# Mutating an antibody against the PUA domain of a ribosomal RNA methyltransferase

The target is the PUA domain of ribosomal RNA large subunit methyltransferase I from Pseudoalteromonas translucida.

Target sequence: TSAVYLQAGRDKSLKRKHPWLFSKAIKKIKGKPGLGDTVTIHDSEGKFLATAAYSPHSQIRARVWSFDEKEVIDQHFF

Starting antibody Fv, numbered sequentially along each chain: VH: QVQLQESGPGLVKPSQTLSLTCSFSGFPFNDDEILLGWIRQPSGKGLEWLAYITPDDGKEYNPSLKSRLTISKDTSKNQVSLKITSVTAADTAVYFCARLDYRGIAYWGQGTLVTVSS VL: DIQMTQSTSSLSASVGDRVTITCRASQRIFGHLAWYQQKPGKAVKLLIYYASSLQSGVPSRFSGSGSGTDYTLTISSLQQEDFATYFCQQLMNEPFTFGQGTKLEIK

Modelled complex:
Amino acid sequence: TSAVYLQAGRDKSLKRKHPWLFSKAIKKIKGKPGLGDTVTIHDSEGKFLATAAYSPHSQIRARVWSFDEKEVIDQHFF
Amino acid sequence: QVQLQESGPGLVKPSQTLSLTCSFSGFPFNDDEILLGWIRQPSGKGLEWLAYITPDDGKEYNPSLKSRLTISKDTSKNQVSLKITSVTAADTAVYFCARLDYRGIAYWGQGTLVTVSS
Amino acid sequence: DIQMTQSTSSLSASVGDRVTITCRASQRIFGHLAWYQQKPGKAVKLLIYYASSLQSGVPSRFSGSGSGTDYTLTISSLQQEDFATYFCQQLMNEPFTFGQGTKLEIK
Repeated sequence: TSAVYLQAGRDKSLKRKHPWLFSKAIKKIKGKPGLGDTVTIHDSEGKFLATAAYSPHSQIRARVWSFDEKEVIDQHFF
Repeated sequence: QVQLQESGPGLVKPSQTLSLTCSFSGFPFNDDEILLGWIRQPSGKGLEWLAYITPDDGKEYNPSLKSRLTISKDTSKNQVSLKITSVTAADTAVYFCARLDYRGIAYWGQGTLVTVSS
Repeated sequence: DIQMTQSTSSLSASVGDRVTITCRASQRIFGHLAWYQQKPGKAVKLLIYYASSLQSGVPSRFSGSGSGTDYTLTISSLQQEDFATYFCQQLMNEPFTFGQGTKLEIK
């Protein structure tokens, strides 16, 4: 699963459970996610924040579908 | 308080360009998570999302209309504009300016009717 | 594109009734759904966001639920002022499509 890492200080919206991630908040992307691919989102220290659908060409680069790390694991096994 | 007000031509002839302006106030339009955009509603029909623009000039368009749409902004005038080229009767609708975020559209303008007619 | 279907175009009910309005997405939208109320001559009003969160200033008789592709708006005790057309909108992917609307009429 590809991963997205946020710039330092750009994690506040996701911690408040706002489910849109904008391209300007992203520091780096591990992997090459395409349209609709699942990504995990992490703060600048690598801590999990959310699981989302990725949109490589949208201003809204990722849309959260779960803030629960346990739910991510369950989705991978099913 | 957040206010959005549309201004438009009322009547446009087929094949011409429809130009709309939204004047906004009550916020500075510099928050990356706030978008401005346009929605339309043809008479007796549903709502159709047209486009949005970001504070740093990012743009997204409804792909069914993309070849005819241009969204732009003038931050110094607190305005967002929409142009639709080559209009037909199918473009007759009430046009709404909208402020969008992850919730959807909490702030709508009152709408401005545009009629495309000979 | 994600298509939103409101299978009931018109619904009649009496003051005090419990009313549900449904909305189905053509693919999973993971709660990225809003409900709106539209009355003639009035600005459109956001009621519910992120499937189940109540917008500020909206009466608590309105609620939203659902997951996956199937979402509902519920009015627990219908009031005279709730006579309106209700739309859902998905916010998962552009274009941010709307359902066709459900007109709620008072018997």

All structures and outcomes here are computed predictions, and none has been tested by experiment.

## Trial 1: L:N93→Q

With L:N93→Q, predicted affinity stays about level with the starting design. (L: and H: mark the antibody's light and heavy chains; target residues have no prefix.) In CDR-L3, L:N93 hydrogen-bonds to R63, whereas the longer glutamine only grazes R63 and the target's L35. That bond seems dispensable. The starting design is kept.

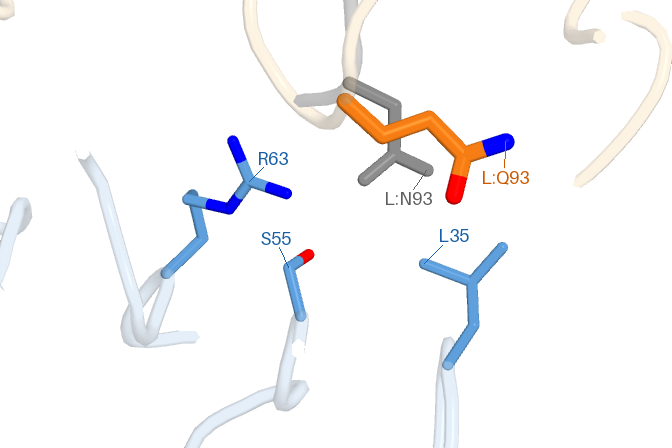
L:N93→Q, with the old side chain gray, the new one orange, and target residues L35, S55 and R63 blue. Each close-up shows one of several predicted models, with close polar atoms joined by dashes; the text follows the consensus of the predictions, so the two can differ.

## Trial 2: H:E60→Q and L:N93→Q

On this prediction, H:E60→Q with L:N93→Q would make binding stronger. In CDR-H2, H:E60 rests against Q59; its replacement lies against S58 and hydrogen-bonds to the H57 backbone. Glutamine has a similar reach to glutamate, but is uncharged and can donate a hydrogen bond. Since L:N93→Q alone makes little difference, H:Q60 probably supplies the gain. Both mutations are carried forward.

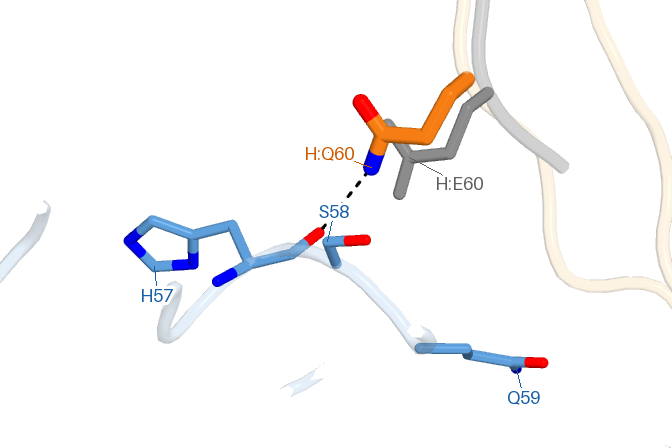
H:E60→Q beside target residues H57, S58 and Q59.

## Trial 3: H:T54→S

The H:T54→S variant is expected to associate about as readily as the best design so far. Without threonine's methyl group, this CDR-H2 residue hardly reaches Q59. Nearby, H:D56 loses its salt bridge to K24, though new contacts elsewhere may compensate. H:T54 stays.

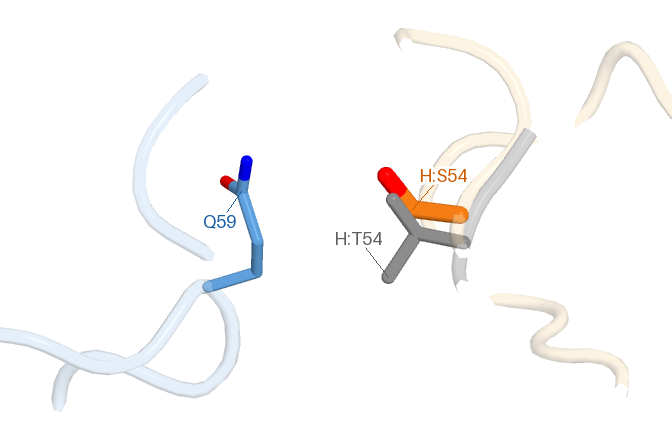
H:T54→S beside the target's Q59.

## Trial 4: H:D56→S and H:Y102→W

Following H:D56→S and H:Y102→W, the target is predicted to be bound about as well as by the best design so far. In CDR-H2, serine replaces the salt bridge to K24 with a hydrogen bond. In CDR-H3, tryptophan covers H18, P19 and W20 as tyrosine does, suggesting that either aromatic side chain suits this patch of rings. Neither mutation is kept.

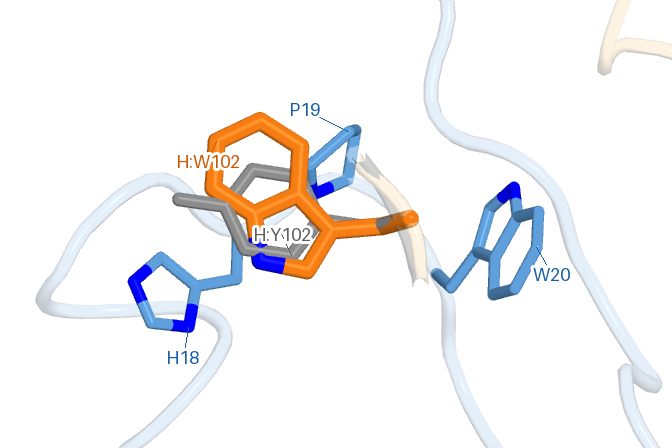
H:Y102→W with the target's H18, P19 and W20.

## Trial 5: L:M92→D

With L:M92→D, the modelled antibody binds far more weakly than the best design so far. This CDR-L3 residue keeps its backbone hydrogen bond to R63 but loses methionine's contact with W65. An acid near an arginine may look attractive, yet no salt bridge forms. The likely cost is placing a short, charged group where a flexible, nonpolar one fits. L:M92 stays.

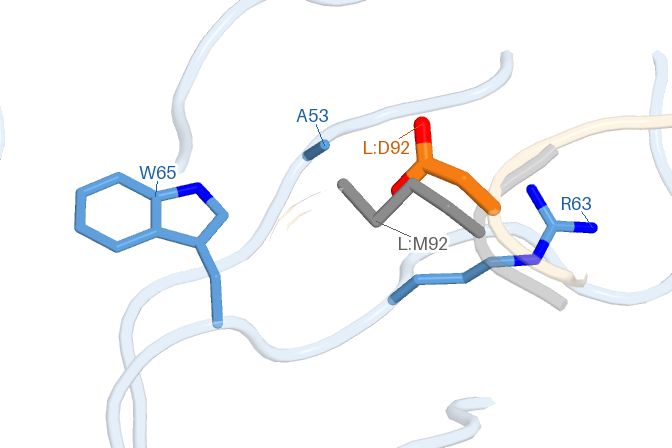
L:M92→D among target residues A53, R63 and W65.

## Trial 6: H:G58→Y and L:E94→W

Bearing H:G58→Y and L:E94→W, the antibody is predicted to bind much less strongly. In CDR-H2, glycine only brushes Q59, while tyrosine lies against S58 and Q59 and hydrogen-bonds to the backbones of H57 and S58. In CDR-L3, however, tryptophan finds no lasting contact, giving up glutamate's salt bridge to R63 and hydrogen bond to S58. That loss plausibly dominates, although neither mutation is tried alone. Both are dropped.

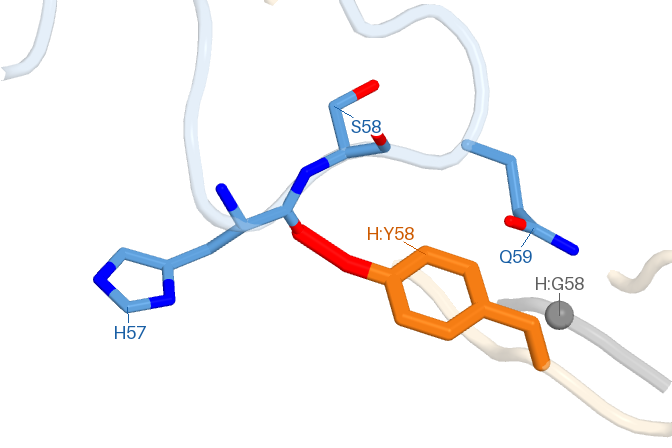
H:G58→Y alongside the target's H57, S58 and Q59.

## Trial 7: H:D56→L and L:E94→D

With H:D56→L and L:E94→D, computed affinity falls far below that of the best design so far. Leucine still touches K24 but cannot pair with its charge, while L:D94 keeps glutamate's bonds to S58 and R63.

The contacts do not explain so large a fall, since the same K24 bridge disappears harmlessly in trials 3 and 4. Leucine may suit this polar site poorly, or the shorter aspartate may strain its loop to reach its partners. Neither is kept.

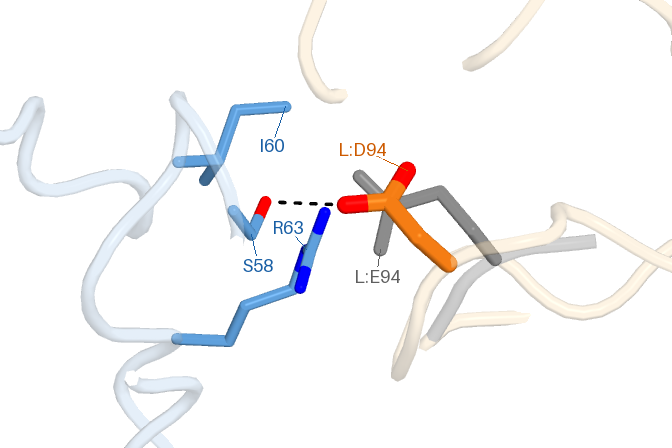
L:E94→D with target residues S58, I60 and R63.

## Trial 8: H:Y102→N

On this prediction, H:Y102→N would make binding much weaker. Asparagine touches H18 and W20 and hydrogen-bonds to H18, but loses tyrosine's contact with P19. Taken with the tolerance of tryptophan in trial 4, this suggests that the site needs a broad aromatic face, a common partner for proline. H:Y102 stays.

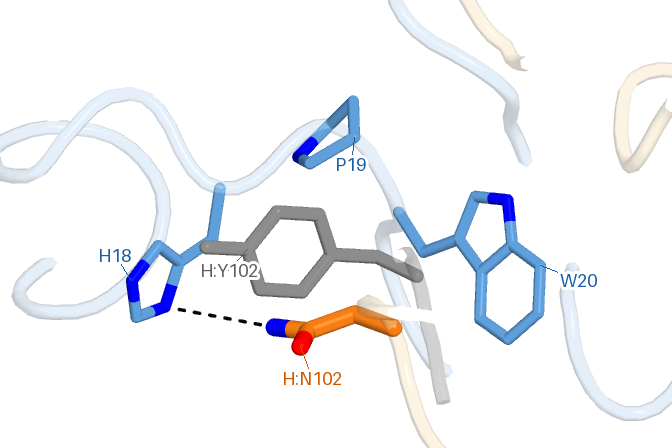
H:Y102→N next to the target's H18, P19 and W20.

## Trial 9: H:D56→S and L:F96→W

The variant with H:D56→S and L:F96→W is predicted to associate about as readily as the best design so far. Serine touches K24 without the salt bridge, which again appears optional. In CDR-L3, tryptophan sits against W20 and I60 as phenylalanine does, with no evident benefit from its extra bulk. Neither mutation is carried forward.

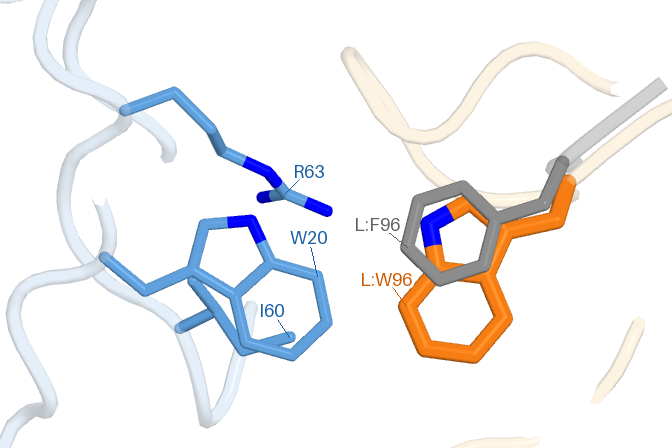
L:F96→W among target residues W20, I60 and R63.

## Trial 10: H:I34→T and L:Q93→S

Following H:I34→T and L:Q93→S, the target is expected to be bound slightly better than by the best design so far. Neither isoleucine nor threonine at this CDR-H1 position makes a lasting target contact, and serine, like glutamine, only skims R63. The contacts leave this small gain unexplained. Both mutations are carried forward.

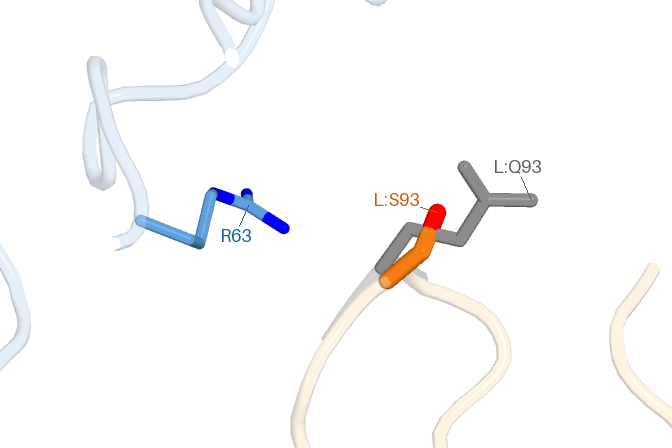
L:Q93→S near the target's R63.

## Trial 11: L:H32→Y and L:S93→G

With L:H32→Y and L:S93→G, the modelled antibody binds far more weakly than the best design so far. In CDR-L1, tyrosine preserves histidine's contacts with P19 and R63 and its hydrogen bond to the V64 backbone, and adds packing against V64. Glycine, like serine, scarcely meets R63.

These local contacts show no clear cause. The larger ring may crowd the interface, or glycine may loosen CDR-L3; either could account for the shifts in heavy-chain contacts, such as H:E33 leaving F22. Both are dropped.

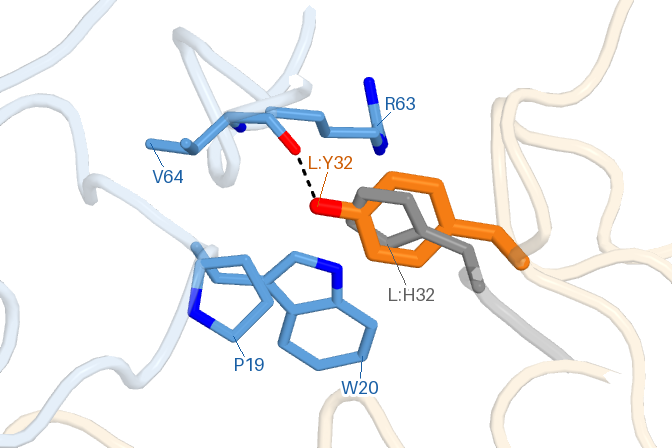
L:H32→Y with the target's P19, W20, R63 and V64.

## Trial 12: H:D32→I and L:S93→Q

Bearing H:D32→I and L:S93→Q, the antibody is predicted to bind less strongly. In CDR-H1, H:D32 forms a salt bridge with K24, whereas isoleucine only grazes R10 and F22. Removing an acid from this basic patch is the likely cost. L:Q93 remains at the fringe of R63, but it reverses part of trial 10 and may contribute. Neither is kept.

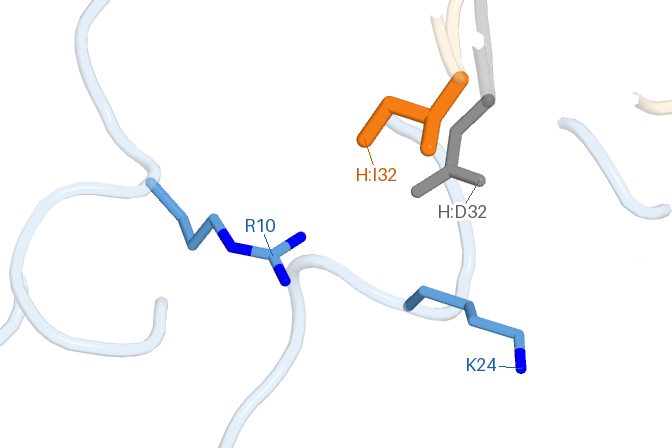
H:D32→I near target residues R10 and K24.

## Trial 13: H:Q60→L and L:S93→N

With H:Q60→L and L:S93→N, predicted affinity drops sharply from that of the best design so far. Leucine's side chain cannot make glutamine's hydrogen bond to the H57 backbone and hardly touches that residue. Asparagine regains the bond to R63 that serine lacks, but trial 1 suggests this is worth little. Leucine is the likelier cause, though it is not tried alone. Both are dropped.

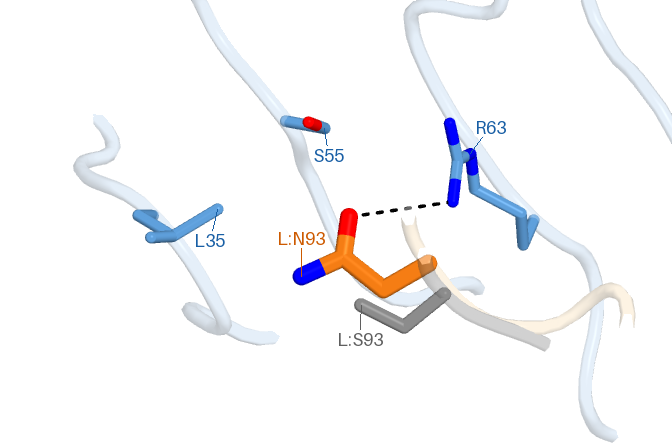
L:S93→N with the target's L35, S55 and R63.

## Trial 14: H:Y52→N

On this prediction, H:Y52→N would make binding stronger. In CDR-H2, tyrosine hydrogen-bonds to S58 and leans on I60, while asparagine has no persistent target contact. Other residues move in: H:L35 now meets F22 and I60, and H:Q60 rests against S58. Removing the bulky ring may let the surrounding surfaces fit together better. The mutation is carried forward.

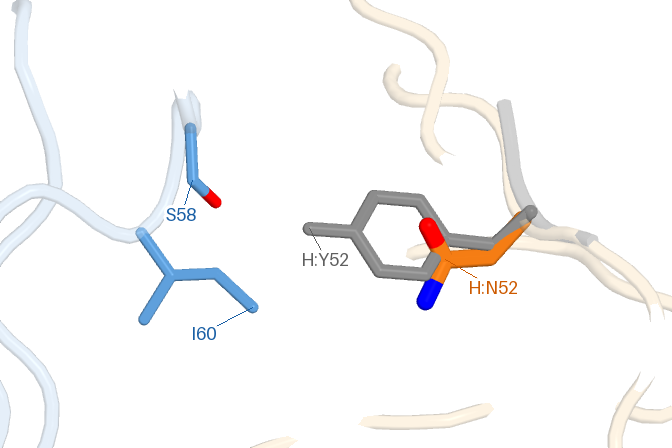
H:Y52→N near target residues S58 and I60.

## Trial 15: H:Q60→T

The H:Q60→T variant is expected to associate less readily than the best design so far. Threonine keeps the contact with S58 but loses the hydrogen bond to the H57 backbone, probably because it is too short. This single mutation suggests that reach matters here as well as polarity. H:Q60 stays.

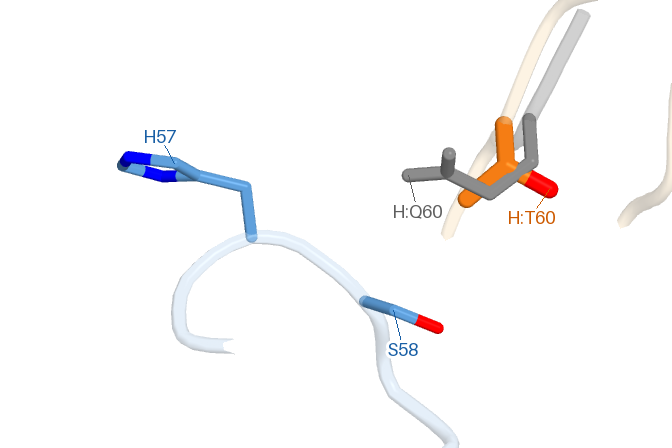
H:Q60→T beside the target's H57 and S58.

## Trial 16: H:Q60→H and L:F30→I

Following H:Q60→H and L:F30→I, the target is predicted to be bound far worse than by the best design so far. Histidine keeps the bond to the H57 backbone but lies against Q59 instead of S58. In CDR-L1, phenylalanine's contact with W65 gives way to isoleucine contacts with G36 and F78, and the antibody shifts on the target. Losing the aromatic pairing may remove an anchor, although histidine could also drive the shift. Neither is kept.

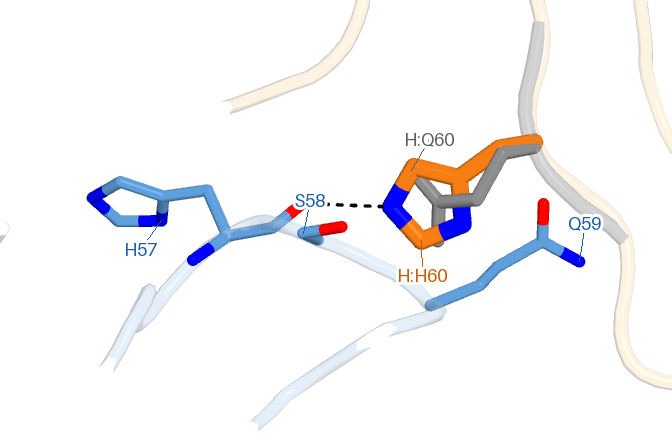
H:Q60→H with target residues H57, S58 and Q59, the previous antibody overlaid on the new pose.

## The final design

The best design overall carries H:I34→T, H:Y52→N, H:E60→Q and L:N93→S, and is predicted to bind far better than the starting antibody, with a confidently modelled interface.

Final sequence: VH: QVQLQESGPGLVKPSQTLSLTCSFSGFPFNDDETLLGWIRQPSGKGLEWLANITPDDGKQYNPSLKSRLTISKDTSKNQVSLKITSVTAADTAVYFCARLDYRGIAYWGQGTLVTVSS VL: DIQMTQSTSSLSASVGDRVTITCRASQRIFGHLAWYQQKPGKAVKLLIYYASSLQSGVPSRFSGSGSGTDYTLTISSLQQEDFATYFCQQLMSEPFTFGQGTKLEIK

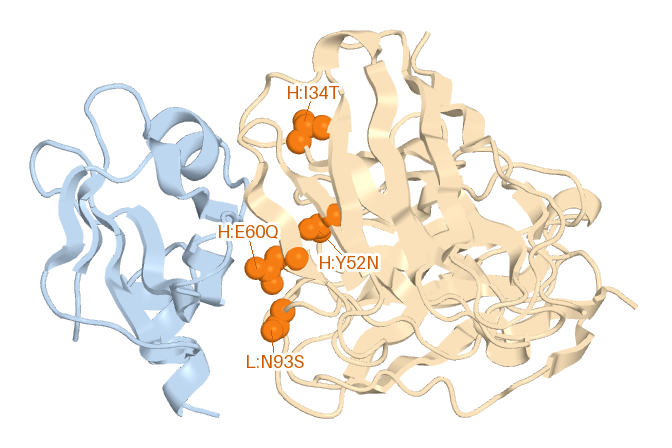
The whole final complex, with the target pale blue, the antibody pale orange, and side chains that differ from the start as orange spheres.

## What this target wants from a binder

The predictions favor aromatic and nonpolar side chains over the target's rings and hydrophobic surface. These include a large aromatic at H:102 across H18, P19 and W20, another at L:96 against W20 and I60, and probably phenylalanine at L:30 against W65. H:L35 covers F22 and I60, while L:H32 and L:Y50 meet P19. L:L91 and L:M92 add packing and use their backbones to hydrogen-bond to W20 and R63, respectively.

Among polar contacts, they favor keeping the acids H:D32, by R10 and K24, and L:E94, by S58 and R63, though this evidence comes from paired mutations. At H:60 they favor glutamine, neutral and long enough to reach the H57 backbone. At H:52, asparagine is preferred to tyrosine despite giving up direct contact. Serine appears tolerated at H:54 and H:56, and L:93 need not bond to R63.

The predictions argue against aspartate at L:92, a small polar residue at H:102 and a shorter side chain at H:60. More tentatively, they disfavor replacing interface acids or H:Q60 with hydrophobic residues, shortening L:E94, and combining a larger ring at L:32 with glycine at L:93.